# Substitutions in an antibody Fv against a Rothia DUF2087 protein

The target is a DUF2087 domain-containing protein from Rothia, possibly just one domain of it. The site combines helical surface, short strands and adjoining loops.

Target sequence: MMDNVQNILPVIAALANGESREMYAKVIVQDVPKTPNYRDRKLLARLEAVRLIEKSEDGLWQVTEVFSDYLSLLKSAKNQVTDDVERFLVKGRVHTWPSRAQDKNALLRWILQKSIPASEQFSEREVNERIRRYTDDPALVRRYGVDHGILERDPATQIYRRI

Starting Fv: VH: QVQLQQSGPELVRPGASVKMSCKASGYTHRNLAIHWVKQRPGQALEWIGMIASAFRFDTLNQKFRGKATLNVDKSSNTAYMQLSSLTSEDSAVYYCARRIQGILYWGQGTTLTVSS VL: DIQMTQSPASLSASVGETVTITCRASENIKKQLTWYQQKQGKSPQLLVYNADNLEEGVPSRFSGSGSGTQFSLKINSLQPEDFGGYFCQHNDNGRVTFGGGTKLEVK

A model of the two together, with the target as the first chain:
């Protein structure tokens, strides 16, 4: 498992090379020859070195899950930034909204997560009351939640639920 | 050794659709690549297309765009081909073939008869 | 979009004769050509891969040759079981092209 997102750089560098990318495509479609020539073996070795491909038990080349592994690392890094949002709270409340958009969005999402449990339904008043524990502007947070698909509002009943 | 097991014969009416399957047994390889080929009686082989489970990559012969749809279910090691808007010209034997190191290894074929 | 032109489309020969079937590629395909035999009602069977490599278990009277754009399958001393269909195949980036086929019939 890759522990550092920068370890993706050699993967990108390998695929930036046109010949390596063509060989990777041959692995995808199972078109690597039974007896690869010297150049093909070098290209395969490059792809293996960065874990783009691997040999199966039968000695056949196959693609790996390396991109899914890197996506997991990126998701963990994003969640860590969200978990740091509490630095913007004074006695558990927003005193001044962060000026950086990334920080502001993280704080808005954190408040929604803390205020509105999944799988429950609430009136607009109840949503506002729950959010007001963290801010004097519950409408800002509530509207953000609806606009970004975190909350769903039924226009006929004005009932909210978290998605 | 990988073996391909194709679904049984189909008898269908014009205008219908049919879905055929091709299961790779004895297979531990993560990248399944399956080709589909049509052969009418006494005629040459026609390549329909291929699908690879890696990235769900597929490509079709232009002649079969709108006629054939390819899918793969990696969890069951099974490839599927759906043929739509069937006519008598679609009556044929349909082979699946697994690609290994550039060589095709063929299934037993599925006979499709389109008849009113 | 490589085209494969196979000839002849039909061939009559007697047991014991030597026959040659050819495939021509519309552009250089190096040795990326495969030969198959297909008996009536059966799925194709591999004969030759990479233009000139005989598959294990295929009789030595079969041989393939060629490179670039011209390829041949030769069958020495035909046996009764050799009558049937033959075709070449090329593949490129997951796409496959078949030759038009040759029907080898007993004279």
């Amino acid at each position: 498992m890759m522990d550092n997102v920068q370890n993706i750089l050699p993967v990108i560098a390998a695929l930036a090379n046109g010949e390596s990318r063509e060989m990777y495509a041959k692995v995808i479609v199972q078109d690597v020859p039974k007896t690869p020539n010297y150049r093909d073996r070098k290209l395969l070795a490059r792809l293996e070195a960065v874990r783009l491909i691997e040999k199966s038990e039968d000695g056949l080349w196959q693609v790996t899950e390396v991109f899914s592994d890197y996506l997991s690392l990126l998701k963990s890094a994003k969640n860590q930034v969200t978990d740091d949002v509490e630095r913007f709270l004074v006695k558990g409340r927003v005193h001044t909204w962060p000026s950086r958009a990334q920080d502001k969005n993280a704080l808005l999402r954190w408040i929604l997560q803390k205020s509105i449990p999944a799988s429950e339904q609430f009136s607009e008043r109840e949503v506002n009351e729950r959010i007001r524990r963290y801010t004097d502007d519950p409408a800002l947070v509530r509207r953000y939640g609806v606009d970004h698909g975190i909350l769903e509002r039924d226009p006929a009943t004005q009932i909210y639920r978290r998605i | 050794q990988v073996q391909l097991q194709q679904s049984g014969p189909e008898l269908v009416r014009p205008g219908a659709s049919v879905k055929m399957s091709c299961k790779a047994s004895g297979y531990t390889h993560r990248n399944l690549a399956i080709h589909w080929v049509k052969q009418r009686p006494g005629q040459a082989l026609e390549w329909i297309g291929m699908i690879a489970s890696a990235f769900r990559f597929d490509t079709l012969n232009q002649k079969f765009r709108g006629k054939a749809t390819l899918n793969v279910d990696k969890s069951s090691n099974t490839a599927y081909m759906q043929l739509s808007s069937l006519t008598s010209e679609d009556s044929a034997v349909y082979y699946c073939a697994r690609r290994i190191q550039g060589i095709l290894y063929w299934g037993q074929g599925t006979t499709l008869t389109v008849s009113s | 979009d490589i085209q494969m032109t196979q000839s002849p489309a039909s061939l009559s020969a007697s047991v014991g004769e030597t026959v040659t079937i050819t495939c021509r590629a519309s552009e250089n395909i190096k040795k990326q050509l495969t030969w198959y035999q297909q008996k009536q009602g059966k799925s194709p069977q591999l004969l030759v891969y990479n233009a000139d490599n005989l598959e294990e278990g295929v009789p030595s009277r079969f041989s393939g040759s060629g490179s670039g754009t011209q390829f041949s399958l030769k069958i020495n001393s035909l046996q009764p079981e050799d009558f049937g269909g033959y075709f070449c195949q090329h593949n490129d980036n997951g796409r496959v092209t078949f030759g038009g086929g040759t029907k080898l019939e007993v004279k």

HC and LC mark the antibody's heavy and light chains, each numbered sequentially. All structures and binding changes here are computed, with nothing measured in the lab. Each mutant is built on and compared with the reference, the best design up to that point.

## HC H29→S/N31→Q, LC G94→A

These substitutions are expected to strengthen the complex. In CDR-H1, HC S29 gives up histidine's contacts with target L60 and W61 but still hydrogen-bonds to Q62. HC Q31 keeps its bond to the target V63 backbone and trades packing on Q30 for V63, while HC T28 gains a hydrogen bond to target D58. LC A94 only grazes the target.

A better-seated CDR-H1 is a plausible explanation, though no substitution is isolated. This mutant becomes the reference.

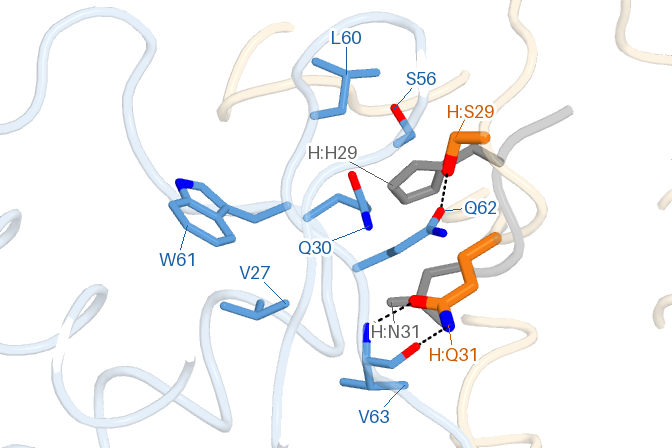
HC H29→S/N31→Q near target L60, W61, Q62 and V63, with old side chains gray, new ones orange and target residues blue. Each close-up shows one of several predicted models, with close polar atoms joined by dashes; the text counts only contacts that most of the models share.

## HC S29→N/Q31→Y

Predicted binding after this pair is much weaker. HC N29 loses the hydrogen bond to target Q62, and HC Y31 bonds to target T64 and E65 instead of the V63 backbone. HC T28 also lets go of target D58. The larger side chains probably displace the loop, so the reference stays.

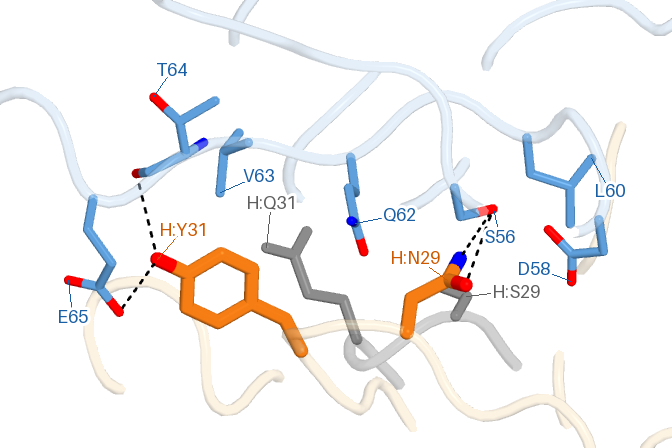
HC S29→N/Q31→Y with target D58, Q62, V63, T64 and E65.

## HC G102→N, LC Y49→F

If the binder takes on these substitutions, its engagement will likely be impaired. HC G102 in CDR-H3 makes a backbone-to-backbone hydrogen bond with target Q30, whereas asparagine finds no stable contact. Glycine may allow a conformation that this bond needs. The LC framework substitution also loses contact with target K34, so either could be responsible. Neither is kept.

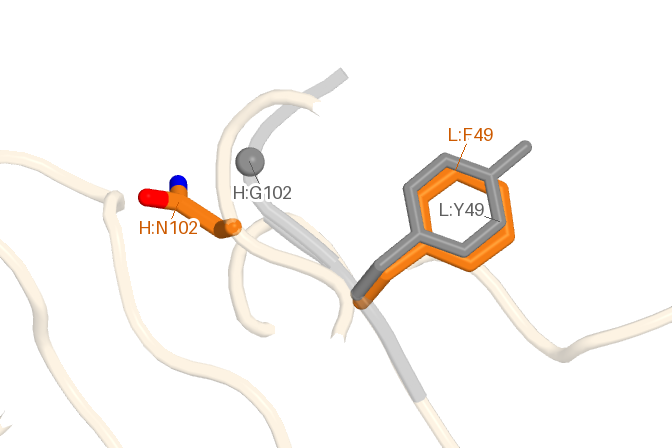
HC G102→N and LC Y49→F, with the old binder overlaid on the new pose and no target residue close enough to draw.

## HC F55→H/I100→Y, LC D92→G

With these changes, the modelled complex seems more loosely bound. HC F55 in CDR-H2 lies against target Y24, I28, V63 and F67. Histidine adds a hydrogen bond to Y24 but loses F67, and a smaller, polar ring may suit this greasy patch less well. HC Y100 still rests on target L60, and LC 92 remains marginal. The reference stands.

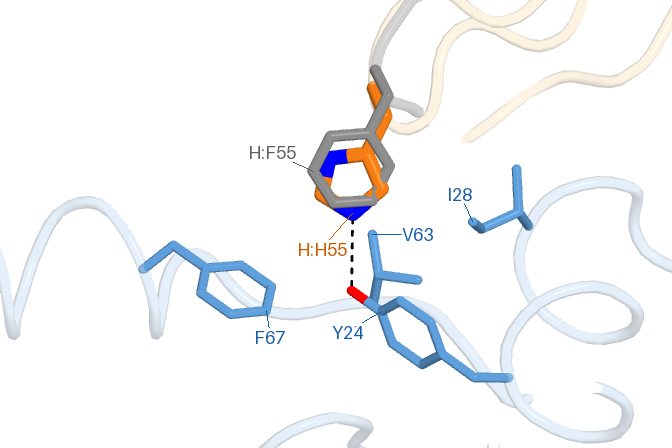
HC F55→H with target Y24, I28, V63 and F67.

## HC T28→K/F55→R/F57→N

This set is predicted to make the binder far less potent than the reference. The model cannot place it reliably, so its contacts are unknown. It removes the threonine that bonds to target D58 and makes both CDR-H2 phenylalanines polar, presumably a poor match for target I28, V29 and F67. It is dropped.

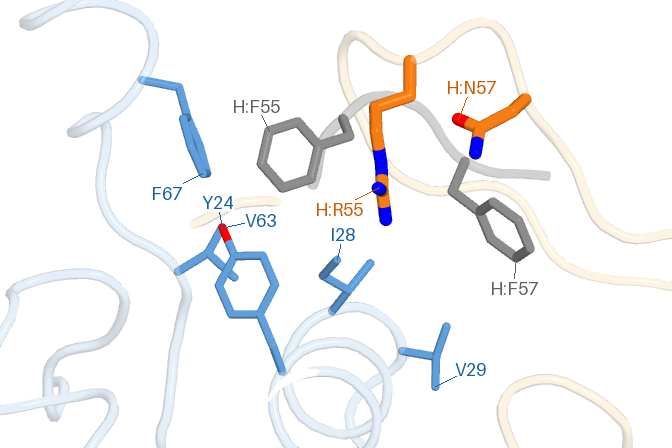
HC F55→R/F57→N overlaid on the reference pose, with target Y24, I28, V29, V63 and F67.

## HC A54→Y, LC N91→Y

In the prediction, this mutant holds the target much less firmly. HC Y54 reaches beyond target I28 to V63, while HC F55 loses target V63 and Y24, suggesting that the neighboring rings compete for space. In CDR-L3, LC Y91 merely leans on target D31, where asparagine makes a hydrogen bond. Both substitutions are discarded.

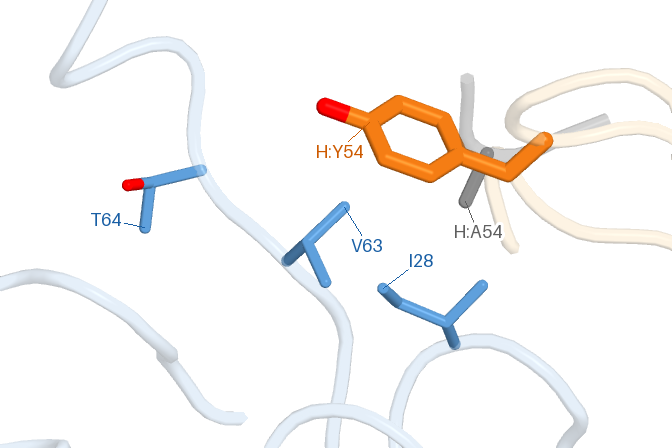
HC A54→Y with target I28, V63 and T64.

## HC A33→P/F55→W, LC N53→T

This combination is expected to weaken the complex. HC W55 hydrogen-bonds to target Y24 but loses V63, and HC P33 touches target V29 as well as Q30. LC 53 has no lasting contact either way. HC T28 loses target D58, perhaps because proline or the larger ring shifts CDR-H1. The reference is unchanged.

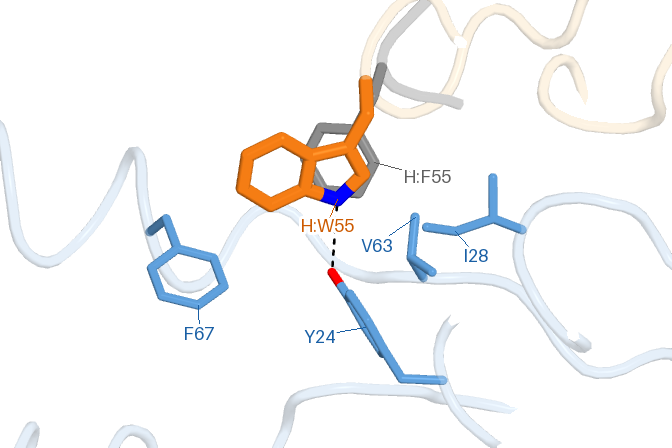
HC F55→W with target Y24, I28, V63 and F67.

## HC A33→R/F57→I

Computed binding after these substitutions is far weaker, and no dependable pose emerges. In the reference, HC A33 sits against target Q30 and HC F57 covers target V29. Arginine may be too long for the former spot, and isoleucine may not replace the ring's broad face. Neither carries forward.

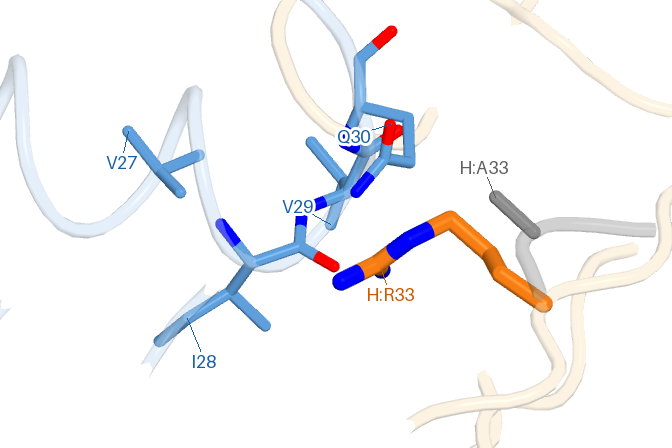
HC A33→R overlaid on the reference pose, with target V27, I28, V29 and Q30.

## HC I103→V, LC D92→N

With this pair, engagement will likely be enhanced. The old residues only brush the target, HC I103 at K34 and LC D92 at D31, and their replacements make no persistent contact. Elsewhere, HC A33 gains target V29 and HC A52 gains target I28.

Removing a negative charge near target D31 could help, but the contacts don't establish the cause. This is the new reference.

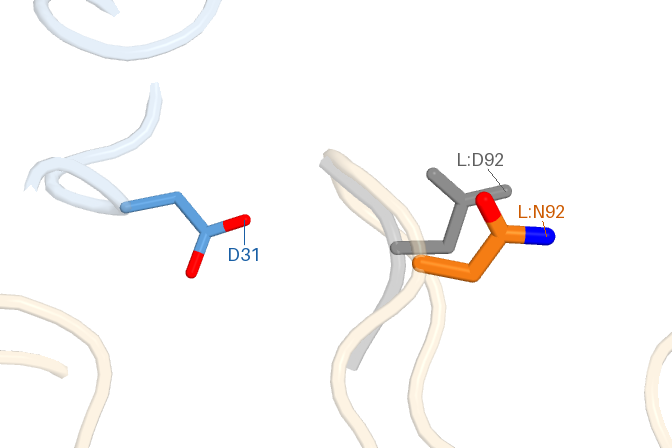
LC D92→N with target D31.

## HC Y27→P/Q31→E

With these substitutions, the predicted complex seems looser. HC P27 cannot reproduce tyrosine's packing on target D58 and L60. HC E31 loses the bond to the target V63 backbone, plausibly because glutamate lacks glutamine's amide donor. HC T28 and S29 lose their hydrogen bonds too, and the reference is retained.

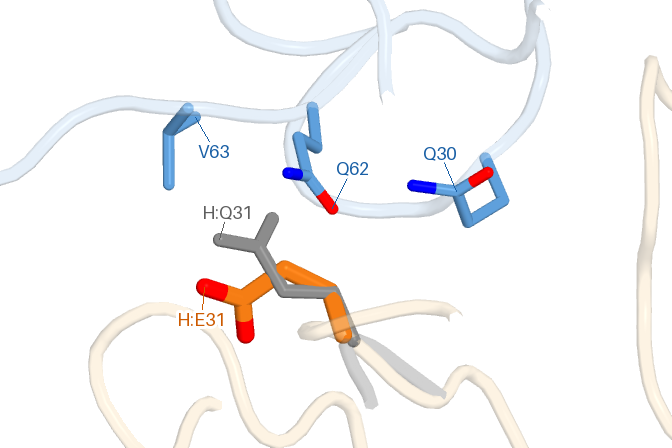
HC Q31→E with target Q30, Q62 and V63.

## HC I100→V/Q101→M

This CDR-H3 pair is expected to leave the binder far less potent. Both positions still touch target L60, but HC M101 loses target P33, and the HC A33 and A52 contacts with target V29 and I28 disappear. These modest changes don't fully explain so large a drop. The pair is set aside.

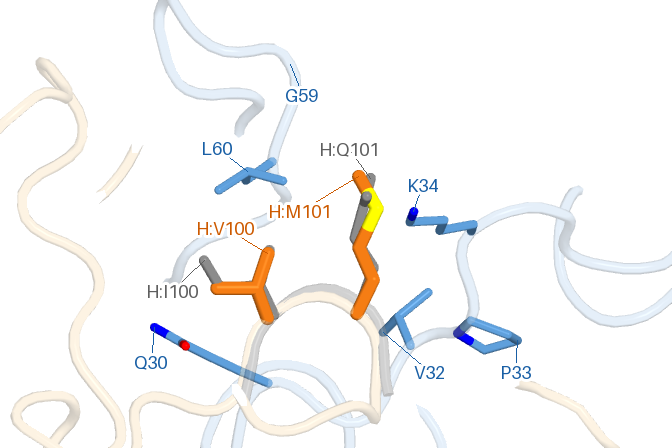
HC I100→V/Q101→M with target P33, K34 and L60.

## HC T28→D/A52→F

This mutant is predicted to hold the target much less firmly, with no trustworthy pose. Aspartate at HC 28 would face target D58, inviting repulsion where threonine forms a hydrogen bond. Phenylalanine at HC 52 may crowd target I28. Neither is adopted.

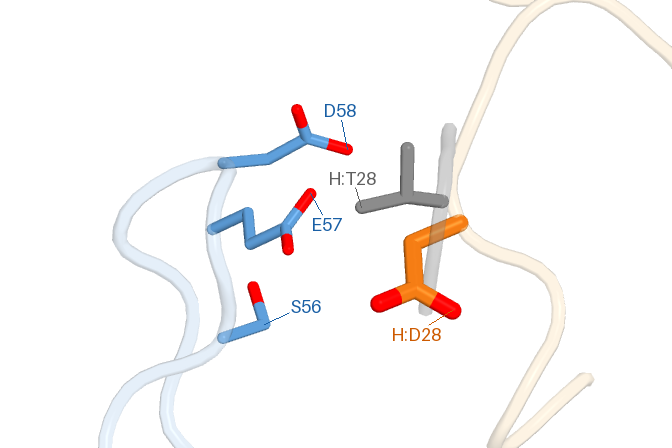
HC T28→D with target S56, E57 and D58.

## HC A52→Y/F57→I, LC N91→F

These changes are expected to weaken the complex greatly, and the pose is again unresolved. They add bulk by target I28, take the ring off target V29 and remove a hydrogen-bond donor for target D31. Any of these could contribute, and the reference holds.

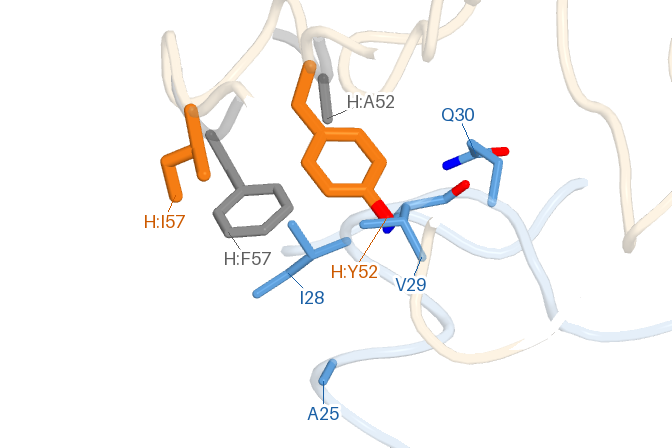
HC A52→Y/F57→I overlaid on the reference pose, with target A25, I28, V29 and Q30.

## HC R99→M, LC N91→H

Predicted binding after this pair is stronger. HC M99 keeps arginine's packing on target Q30 but gives up its salt bridge to D31. LC H91 preserves the hydrogen bond to target D31, and framework residue HC K74 gains a salt bridge to target E65. The arginine's charge therefore looks dispensable here, although neither substitution can be credited alone. Both are kept.

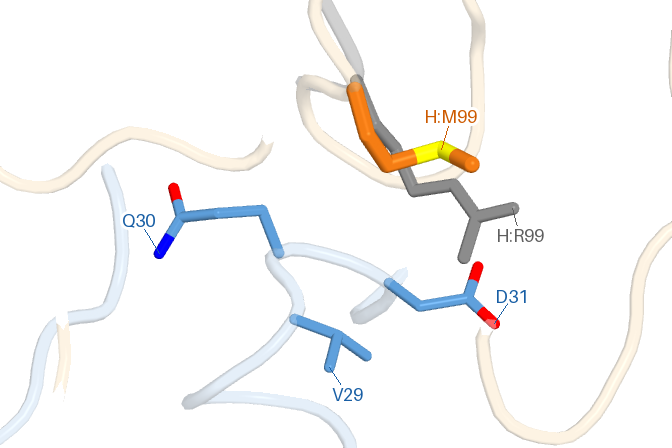
HC R99→M with target V29, Q30 and D31.

## What this target wants from a binder

The best design carries HC H29→S/N31→Q/R99→M/I103→V and LC N91→H/D92→N/G94→A. It is predicted to bind far better than the starting Fv, with a confidently modelled interface.

Final Fv: VH: QVQLQQSGPELVRPGASVKMSCKASGYTSRQLAIHWVKQRPGQALEWIGMIASAFRFDTLNQKFRGKATLNVDKSSNTAYMQLSSLTSEDSAVYYCARMIQGVLYWGQGTTLTVSS VL: DIQMTQSPASLSASVGETVTITCRASENIKKQLTWYQQKQGKSPQLLVYNADNLEEGVPSRFSGSGSGTQFSLKINSLQPEDFGGYFCQHHNNARVTFGGGTKLEVK

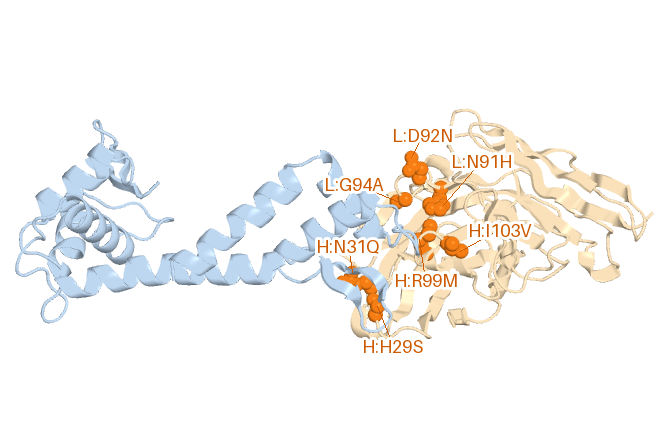
The final complex, with the target pale blue, the binder pale orange and side chains that differ from the start as orange spheres.

The predictions favor a heavy-chain-led interface, though the grouped substitutions make each positional preference an inference. CDR-H1 supplies polar contacts: HC T28, S29 and Q31 bond to target D58, Q62 and the V63 backbone, with HC Y27 packed alongside. Target Y24, I28, V29 and F67 favor a nonpolar face, formed by phenylalanines at HC 55 and 57, HC M50, and small alanines at HC 33, 52 and 54.

In CDR-H3, the predictions favor HC M99 against target Q30, HC I100 on target L60, and HC Q101 and G102 pairing with the target Q30 backbone. Target D31 suits a hydrogen-bond donor such as histidine at LC 91.

They disfavor bulk at those alanines, replacing either phenylalanine, charge at HC 28 or 31, and phenylalanine or tyrosine at LC 91.